# Shaping a nanobody against a truncated hemoglobin

Our target is a bacterial group 1 truncated hemoglobin, a compact heme-binding protein. The site we are looking at is helical, with charged and polar side chains set among hydrophobic ones.

Here is the target: MGSAKRAEYEEMGGQVILEHISKVFYDKIYEDPWLKQYFVNVPQEHIERQQVMFMQAALGGENLYCGQTPPAAHKHMYITDDLYRARQVLLDEAFVECNASQNLIEKWLRIDDAFFNRIVKASPQDCQVRYKSDTILDFPRPLH

And here is our starting binder, a nanobody: EVQLVESGGGLVQAGGSLRLSCVASGITVSSSHLAWYRQPPGNERDWVATIGLVTKWYADSVKGRFTVSRDNAKNTLYLQMNSLEPEDTATYYCWDEGRDIWGQGTLVTVSS

Predicted structure:
């Protein structure tokens, strides 16, 4: 079971494709006028590494991820349906640019979808700070 | 000029099926991010499904019952709706995300 999952992971491109997709994806996020505001004090390379480590553990690669669950990592962010869909548009573009296999795309989206309802919030009041000095992040869509 | 024209709505019994169409002009469906939204009577417009270049996403309320697809030769977006419930009653709209352009909508009524 584990070795079959690992073999499929390697066939999809393994760590190399995850690094490529994550870089292209976060390049787009850090340039997006709305999404970038949620990452002001987060170094891009750090979040890319977290994404790669999380995804490879979930897809059958090395299990080196020691971070928080997606809901716990996002509890301080007012993520609406619209913001999440804006993120998904950028991910779709990254898949195209990186020539991601259909198998990888389907598995990646299944992983994202498993956390969707626990990350997206109906109100800023549904958010929680991660620690006492933390702030709730809530940015309206910028006008162009 | 970009236009989106929905069709295929109608009256259907619970458990039934319908296929909605959205014919596009002025854009190429295969290279666009397009979505289906619905507005139940007296309510706000709700997201239903999105089709990207290589991805598809669905609202939880329609997963497993609705399928978004496209026909590039006809420049048309589809929404296949199966196992319809009275709660699916709404006017259904297609939307071009990049250009913020909406169709005029097609009414779907699901009777119990």
């Amino acid at each position: 079971m584990g070795s079959a999952k690992r073999a499929e992971y390697e066939e999809m491109g393994g760590q190399v494709i995850l690094e490529h997709i994550s870089k292209v994806f976060y390049d787009k996020i850090y340039e997006d006028p709305w999404l970038k505001q949620y990452f002001v004090n987060v170094p891009q390379e750090h979040i890319e590494r977290q994404q790669v480590m999380f995804m490879q553990a979930a897809l059958g690669g090395e299990n080196l991820y020691c971070g928080q669950t997606p809901p716990a990592a996002h509890k301080h962010m007012y993520i609406t349906d619209d913001l999440y869909r804006a993120r998904q548009v950028l991910l779709d573009e990254a898949f195209v640019e990186c020539n991601a296999s259909q198998n990888l795309i389907e598995k990646w989206l299944r992983i994202d979808d498993a956390f969707f309802n626990r990350i997206v919030k109906a109100s800023p009041q549904d958010c929680q700070v991660r620690y006492k000095s933390d702030t709730i992040l809530d940015f309206p869509r910028p006008l162009h | 000029e970009v236009q989106l024209v929905e069709s295929g709505g109608g009256l259907v019994q619970a458990g039934g099926s319908l296929r909605l169409s959205c014919v596009a002009s002025g854009i190429t469906v295969s290279s666009s991010h397009l979505a289906w939204y619905r507005q139940p009577p007296g309510n706000e417009r709700d997201w239903v499904a999105t089709i990207g270049l290589v991805t598809k996403w669905y609202a939880d309320s329609v997963k497993g019952r609705f399928t978004v697809s496209r026909d590039n030769a006809k420049n048309t977006l589809y929404l296949q709706m199966n196992s319809l419930e009275p709660e699916d009653t709404a006017t259904y709209y297609c939307w071009d995300e990049g250009r913020d352009i909406w169709g005029q909508g097609t009414l779907v009524t699901v009777s119990s």

Numbering runs sequentially along each chain, without any antibody scheme. All structures and binding effects here are computed rather than measured, and may be mistaken. Each mutant is built on the running best, initially this starting design, and substitutions always refer to the binder.

## H33F

We begin in CDR1, where phenylalanine replaces a histidine that rests against target Val89 and Asp92, hydrogen-bonding to the latter. The predicted affinity conferred by H33F trails that of the running best. The new ring touches both residues and target Glu93, but cannot make the hydrogen bond, which may explain the loss.

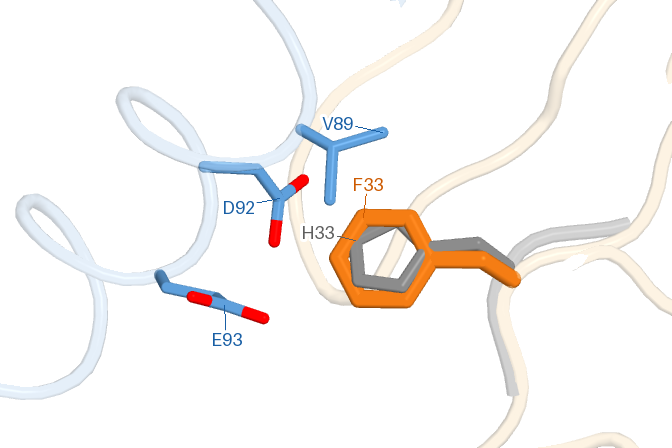
H33F beside target Val89, Asp92 and Glu93, with the old side chain gray, the new one orange and target residues blue. Throughout, dashed lines are the polar contacts of just the one model drawn; only those that persist from model to model count as bonds in the text.

## G52N and W57Q

In CDR2, Gly52 grazes target Asp92, and Trp57 lies against target Gln88. In the prediction, the G52N/W57Q variant engages the target far less strongly than the running best does. No reliable pose emerges. Losing the broad tryptophan ring could matter, but we cannot separate the substitutions.

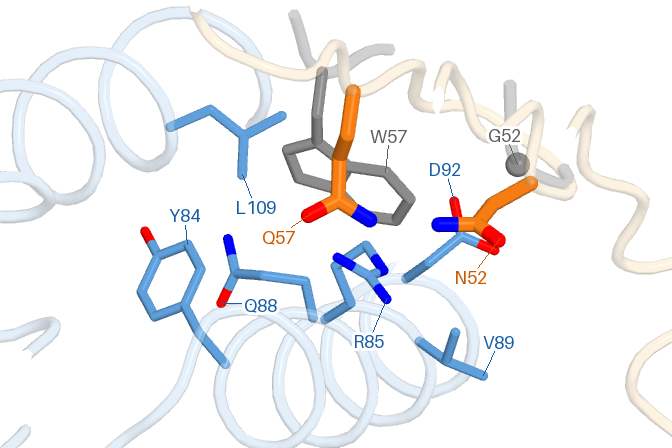
G52N and W57Q near target Gln88, Asp92 and Leu109.

## H33V and T55I

The binder's His33 and Thr55 both hydrogen-bond to target Asp92, and the threonine also touches target Phe95 and Leu109. Given H33V and T55I, the binder is expected to bind worse. Ile55 keeps the packing and a backbone hydrogen bond, while Val33 touches only target Val89. Both side-chain bonds to the aspartate disappear, though neither substitution can be blamed alone.

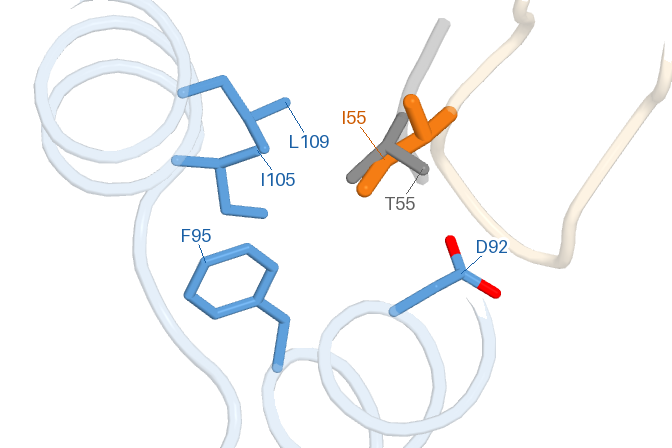
T55I among target Asp92, Phe95, Ile105 and Leu109.

## H33L and E97Y

Now leucine replaces that hydrogen-bonding histidine, and tyrosine replaces CDR3's Glu97, which just brushes target Val89. Against the running best, this variant loses heavily on predicted affinity. It has no dependable placement, so we have no contacts to explain why.

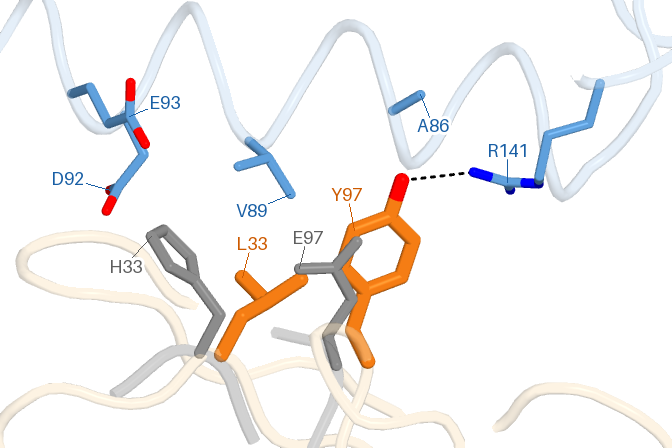
H33L and E97Y near target Val89, Asp92 and Arg141.

## L53I

Leu53 in CDR2 leans on target Asp92 and Val96, with its backbone bonded to the aspartate. For the L53I variant, predicted binding improves, and we carry it forward. Ile53 retains the backbone bond and valine contact, while binder Trp95 now meets target Arg85. Isoleucine branches closer to the backbone, which may suit this loop's shape.

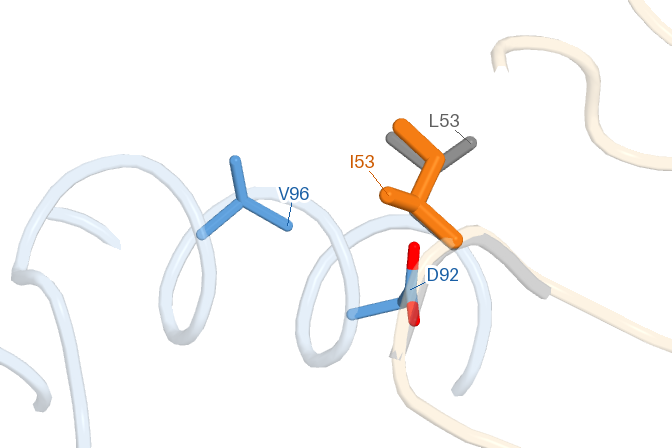
L53I beside target Asp92 and Val96.

## V54H

Next door, binder Val54 nestles among target Phe95, Val96 and Ile105. From what the model says, V54H likely diminishes binding sharply. No trustworthy pose remains, plausibly because a larger, polar ring fits this hydrophobic patch poorly.

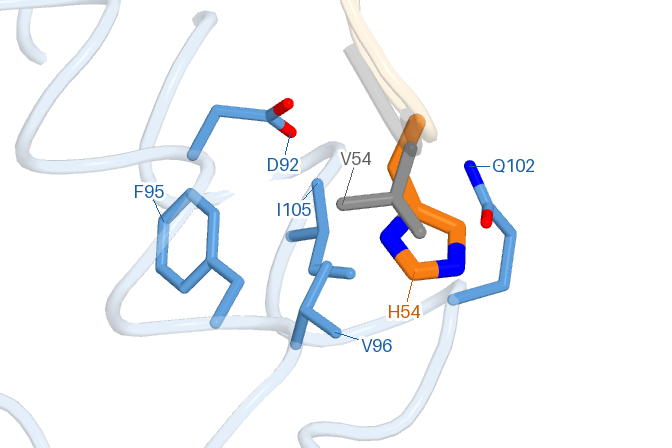
V54H among target Phe95, Val96 and Ile105.

## I53A and E97Q

In the running best, Ile53 touches target Val96, and Glu97 forms a salt bridge with target Arg85. The computed affinity with I53A and E97Q falls below that of the running best. Alanine no longer reaches the valine, and neutral glutamine gives up the bridge. Either loss could contribute.

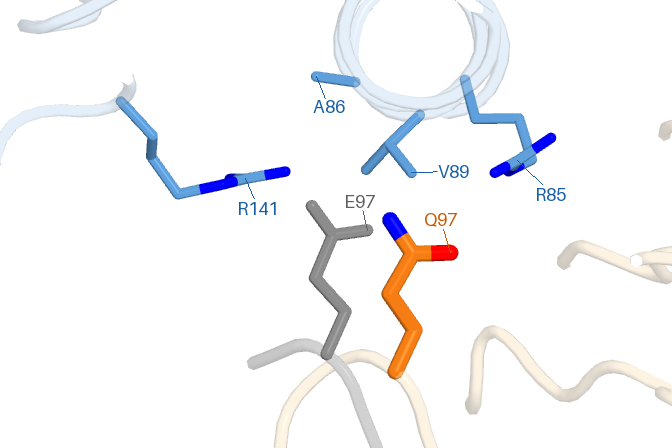
E97Q near target Arg85, Val89 and Arg141.

## I53R

Suppose arginine takes the isoleucine's place against target Val96. The I53R variant is modelled to engage the target much more weakly than the running best. It finds no convincing pose, and a long, charged side chain is probably a poor partner for valine.

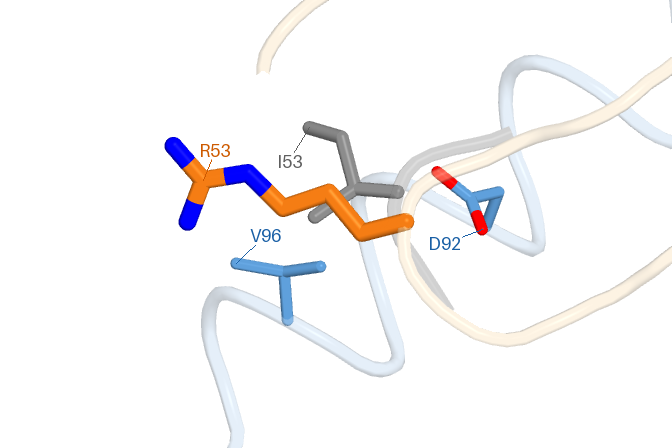
I53R laid onto the earlier design's pose, beside target Asp92 and Val96.

## G98S

Gly98 in CDR3 has no lasting contact with the target. With G98S, the binder is expected to bind about as before, so the running best stays. Serine makes no steady contact either, which may be why, although binder Glu97 gains a salt bridge to target Arg141.

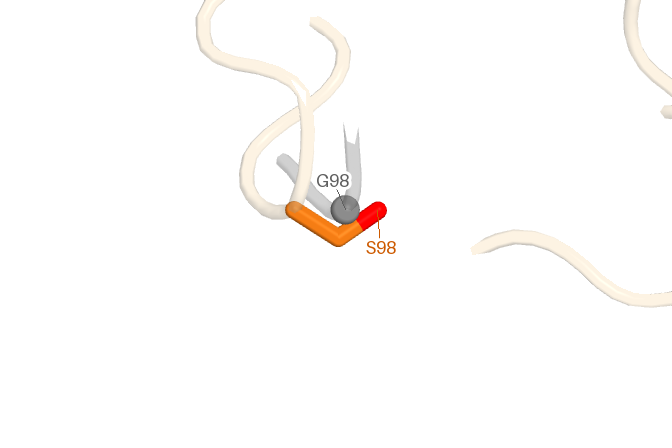
G98S, with no target residue near enough to draw.

## E97M and G98S

Here the same serine comes with methionine in place of Glu97, the binder's salt-bridge partner for target Arg85. Against the running best, this variant wins on predicted affinity, and we keep both substitutions. Met97 lies against target Arg85 and Val89, Ser98 skims that valine, and binder Thr50 gains a hydrogen bond to target Gln88. Since serine alone changes little, methionine's packing probably drives the gain.

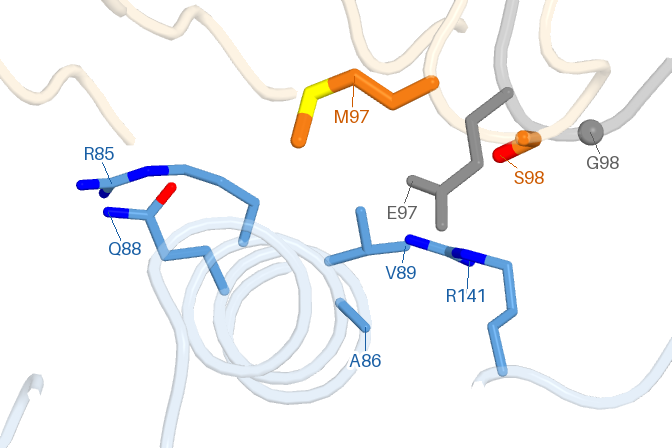
E97M and G98S near target Arg85, Gln88 and Val89.

## M97K

Now lysine replaces the methionine resting on target Arg85 and Val89. For the M97K variant, modelled binding deteriorates greatly. Lys97 touches target Ala86 and Val89, but brings its positive charge close to target Arg141. Repulsion is a likely cause.

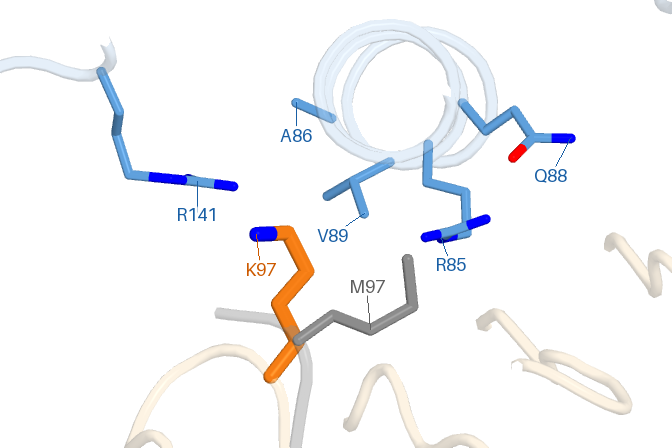
M97K near target Arg85, Ala86, Val89 and Arg141.

## H33Y and I53K

Binder His33 currently touches target Val89, Asp92 and Glu93, while binder Ile53 covers target Val96. According to the model, H33Y with I53K likely weakens binding a great deal. Yet both positions keep their contacts, hydrogen bonds included. Binder Thr50 loses its bond to target Gln88, but the contacts hardly explain so large a drop.

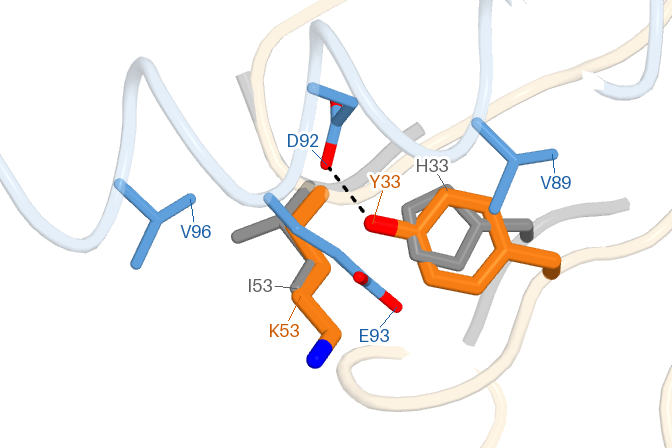
H33Y and I53K beside target Val89, Asp92, Glu93 and Val96.

## T50D and S98A

CDR2's Thr50 bonds to target Gln88, and CDR3's Ser98 scarcely reaches target Val89. The predicted affinity conferred by T50D and S98A trails that of the running best. Asp50 forms a salt bridge with target Arg85 instead, Ala98 makes no steady contact, and binder Met97 loses its packing. Perhaps the bridge cannot repay those losses.

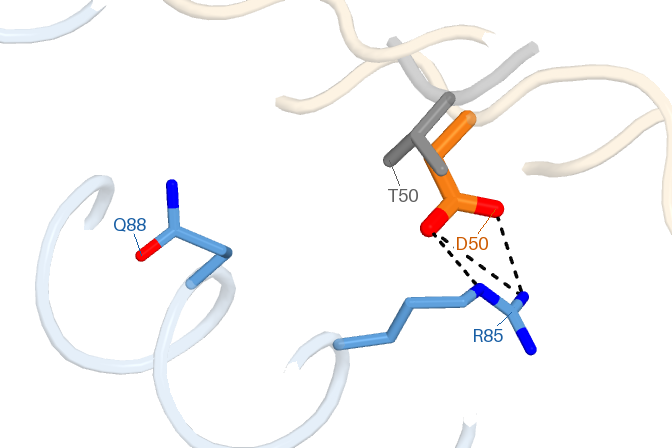
T50D beside target Arg85 and Gln88.

## T55K

We return to binder Thr55, tucked against target Asp92, Phe95 and Leu109. The T55K variant is predicted to engage the target far less strongly than the running best. No credible pose appears, suggesting that lysine is too long or too charged for this largely hydrophobic corner.

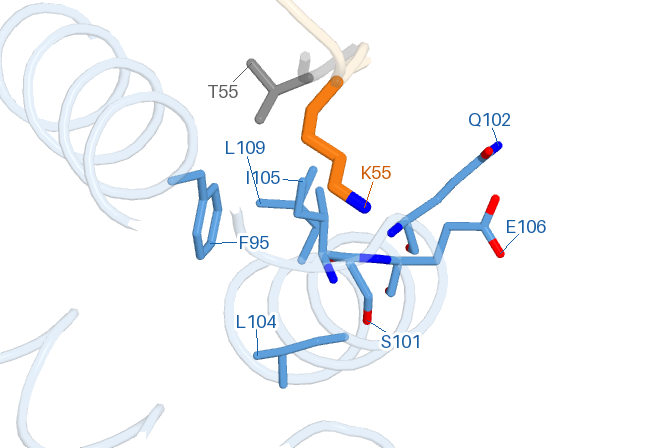
T55K laid onto the earlier design's pose, near target Phe95, Ile105 and Leu109.

## G52R

Binder Gly52 makes only glancing contact with target Asp92. Given G52R, the binder is expected to bind about equally well, and we keep glycine. Arg52 forms a salt bridge with that aspartate and touches target Leu109, but in a different pose. The binder may have to shift to accommodate it.

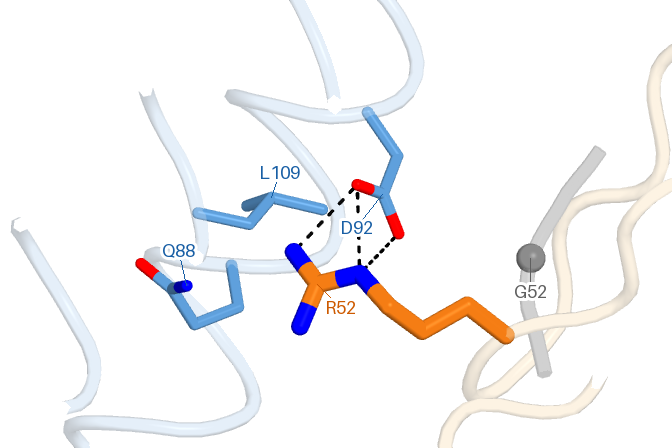
G52R near target Gln88, Asp92 and Leu109.

## I53L

This mutant restores leucine where binder Ile53 meets target Val96. Against the running best, I53L loses on computed affinity. The position's contacts persist, although binder Thr50 loses its bond to target Gln88. Again, side-chain shape seems to matter.

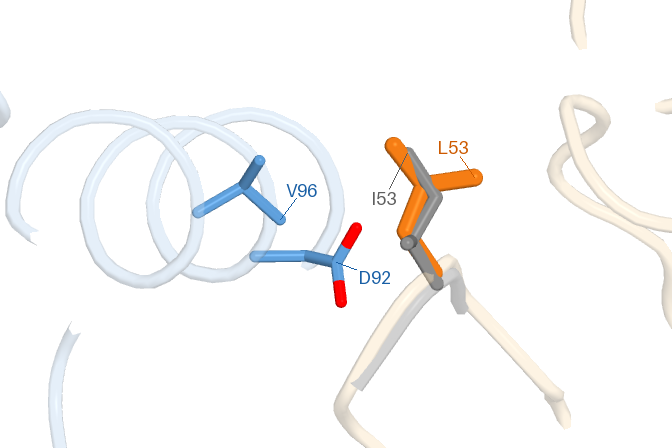
I53L beside target Asp92 and Val96.

## T50N and W57H

The binder's Thr50 and Trp57 both contact target Gln88, and the tryptophan also reaches target Leu109. For the T50N/W57H variant, predicted binding persists roughly unchanged, so the running best stands. Both newcomers hydrogen-bond to the glutamine, and histidine preserves the ring's packing. That may offset a lost salt bridge between binder Lys63 and target Asp113.

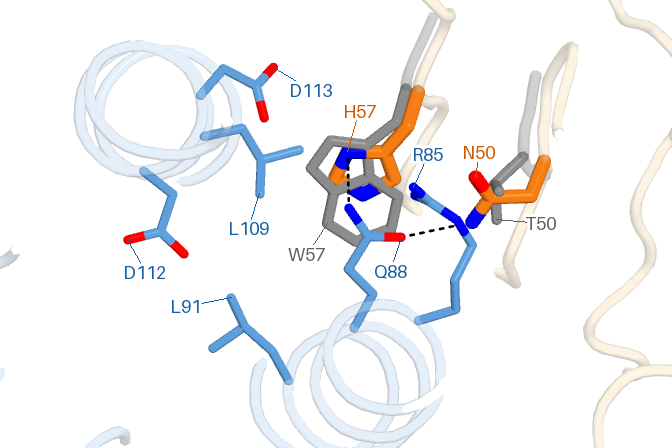
T50N and W57H near target Gln88, Leu109 and Asp113.

## T55A

Binder Thr55 bonds to target Asp92 through both backbone and side chain, and touches target Phe95 and Leu109. From what the model says, T55A likely enhances binding, and we keep it. Alanine retains only the backbone bond and the phenylalanine contact, while binder Thr50 settles against target Gln88. The hydroxyl appears dispensable, and a smaller residue may let the loop seat better.

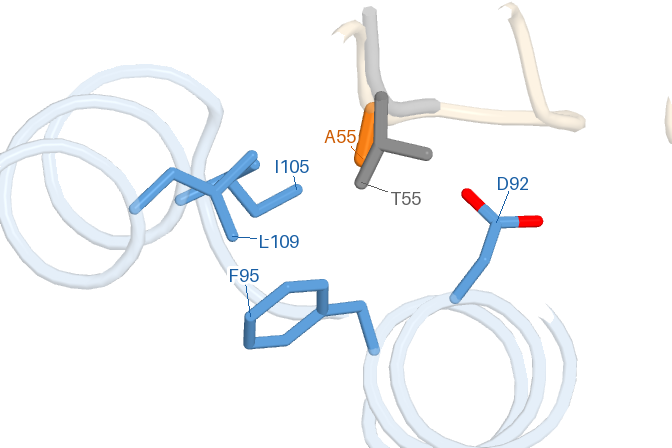
T55A among target Asp92, Phe95, Ile105 and Leu109.

## What this target wants

The overall best carries L53I, T55A, E97M and G98S. It is predicted to bind far better than the start, with a confidently modelled interface.

Here is its sequence: EVQLVESGGGLVQAGGSLRLSCVASGITVSSSHLAWYRQPPGNERDWVATIGIVAKWYADSVKGRFTVSRDNAKNTLYLQMNSLEPEDTATYYCWDMSRDIWGQGTLVTVSS

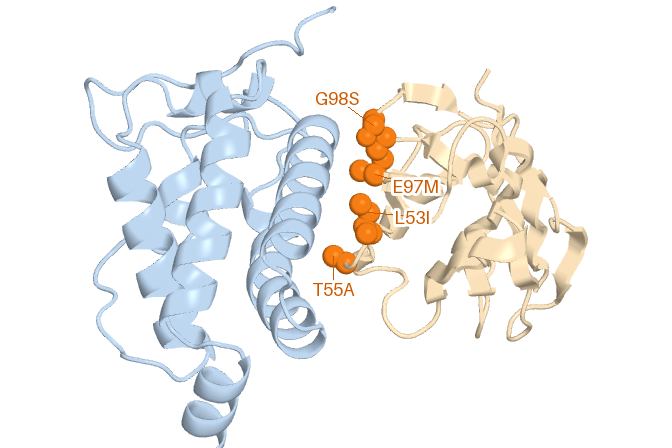
The final complex, with the target pale blue, the binder pale orange and side chains that differ from the start as orange spheres.

So what do the predictions favor? At the center, binder positions 53 to 55 hold target Asp92 through their backbone and offer hydrophobic side chains to target Phe95, Val96 and Ile105. The preferred residues are isoleucine at 53, valine at 54 and a small alanine at 55.

Around that core, the predictions favor His33 in the binder, bonded to the same aspartate, and an uncharged, flexible Met97 against target Arg85 and Val89. Target Gln88 is well served by a neutral hydrogen-bonding residue at binder position 50 and an aromatic ring at 57. The framework's Tyr37, Trp47, Asp60 and Lys63, along with CDR3's Trp95, add contacts that remain untested.

Finally, the predictions argue against positive charges at binder positions 53, 55 and 97, a bulky polar ring at 54, and replacing His33. They also give us little reason to chase new salt bridges at the expense of a close fit.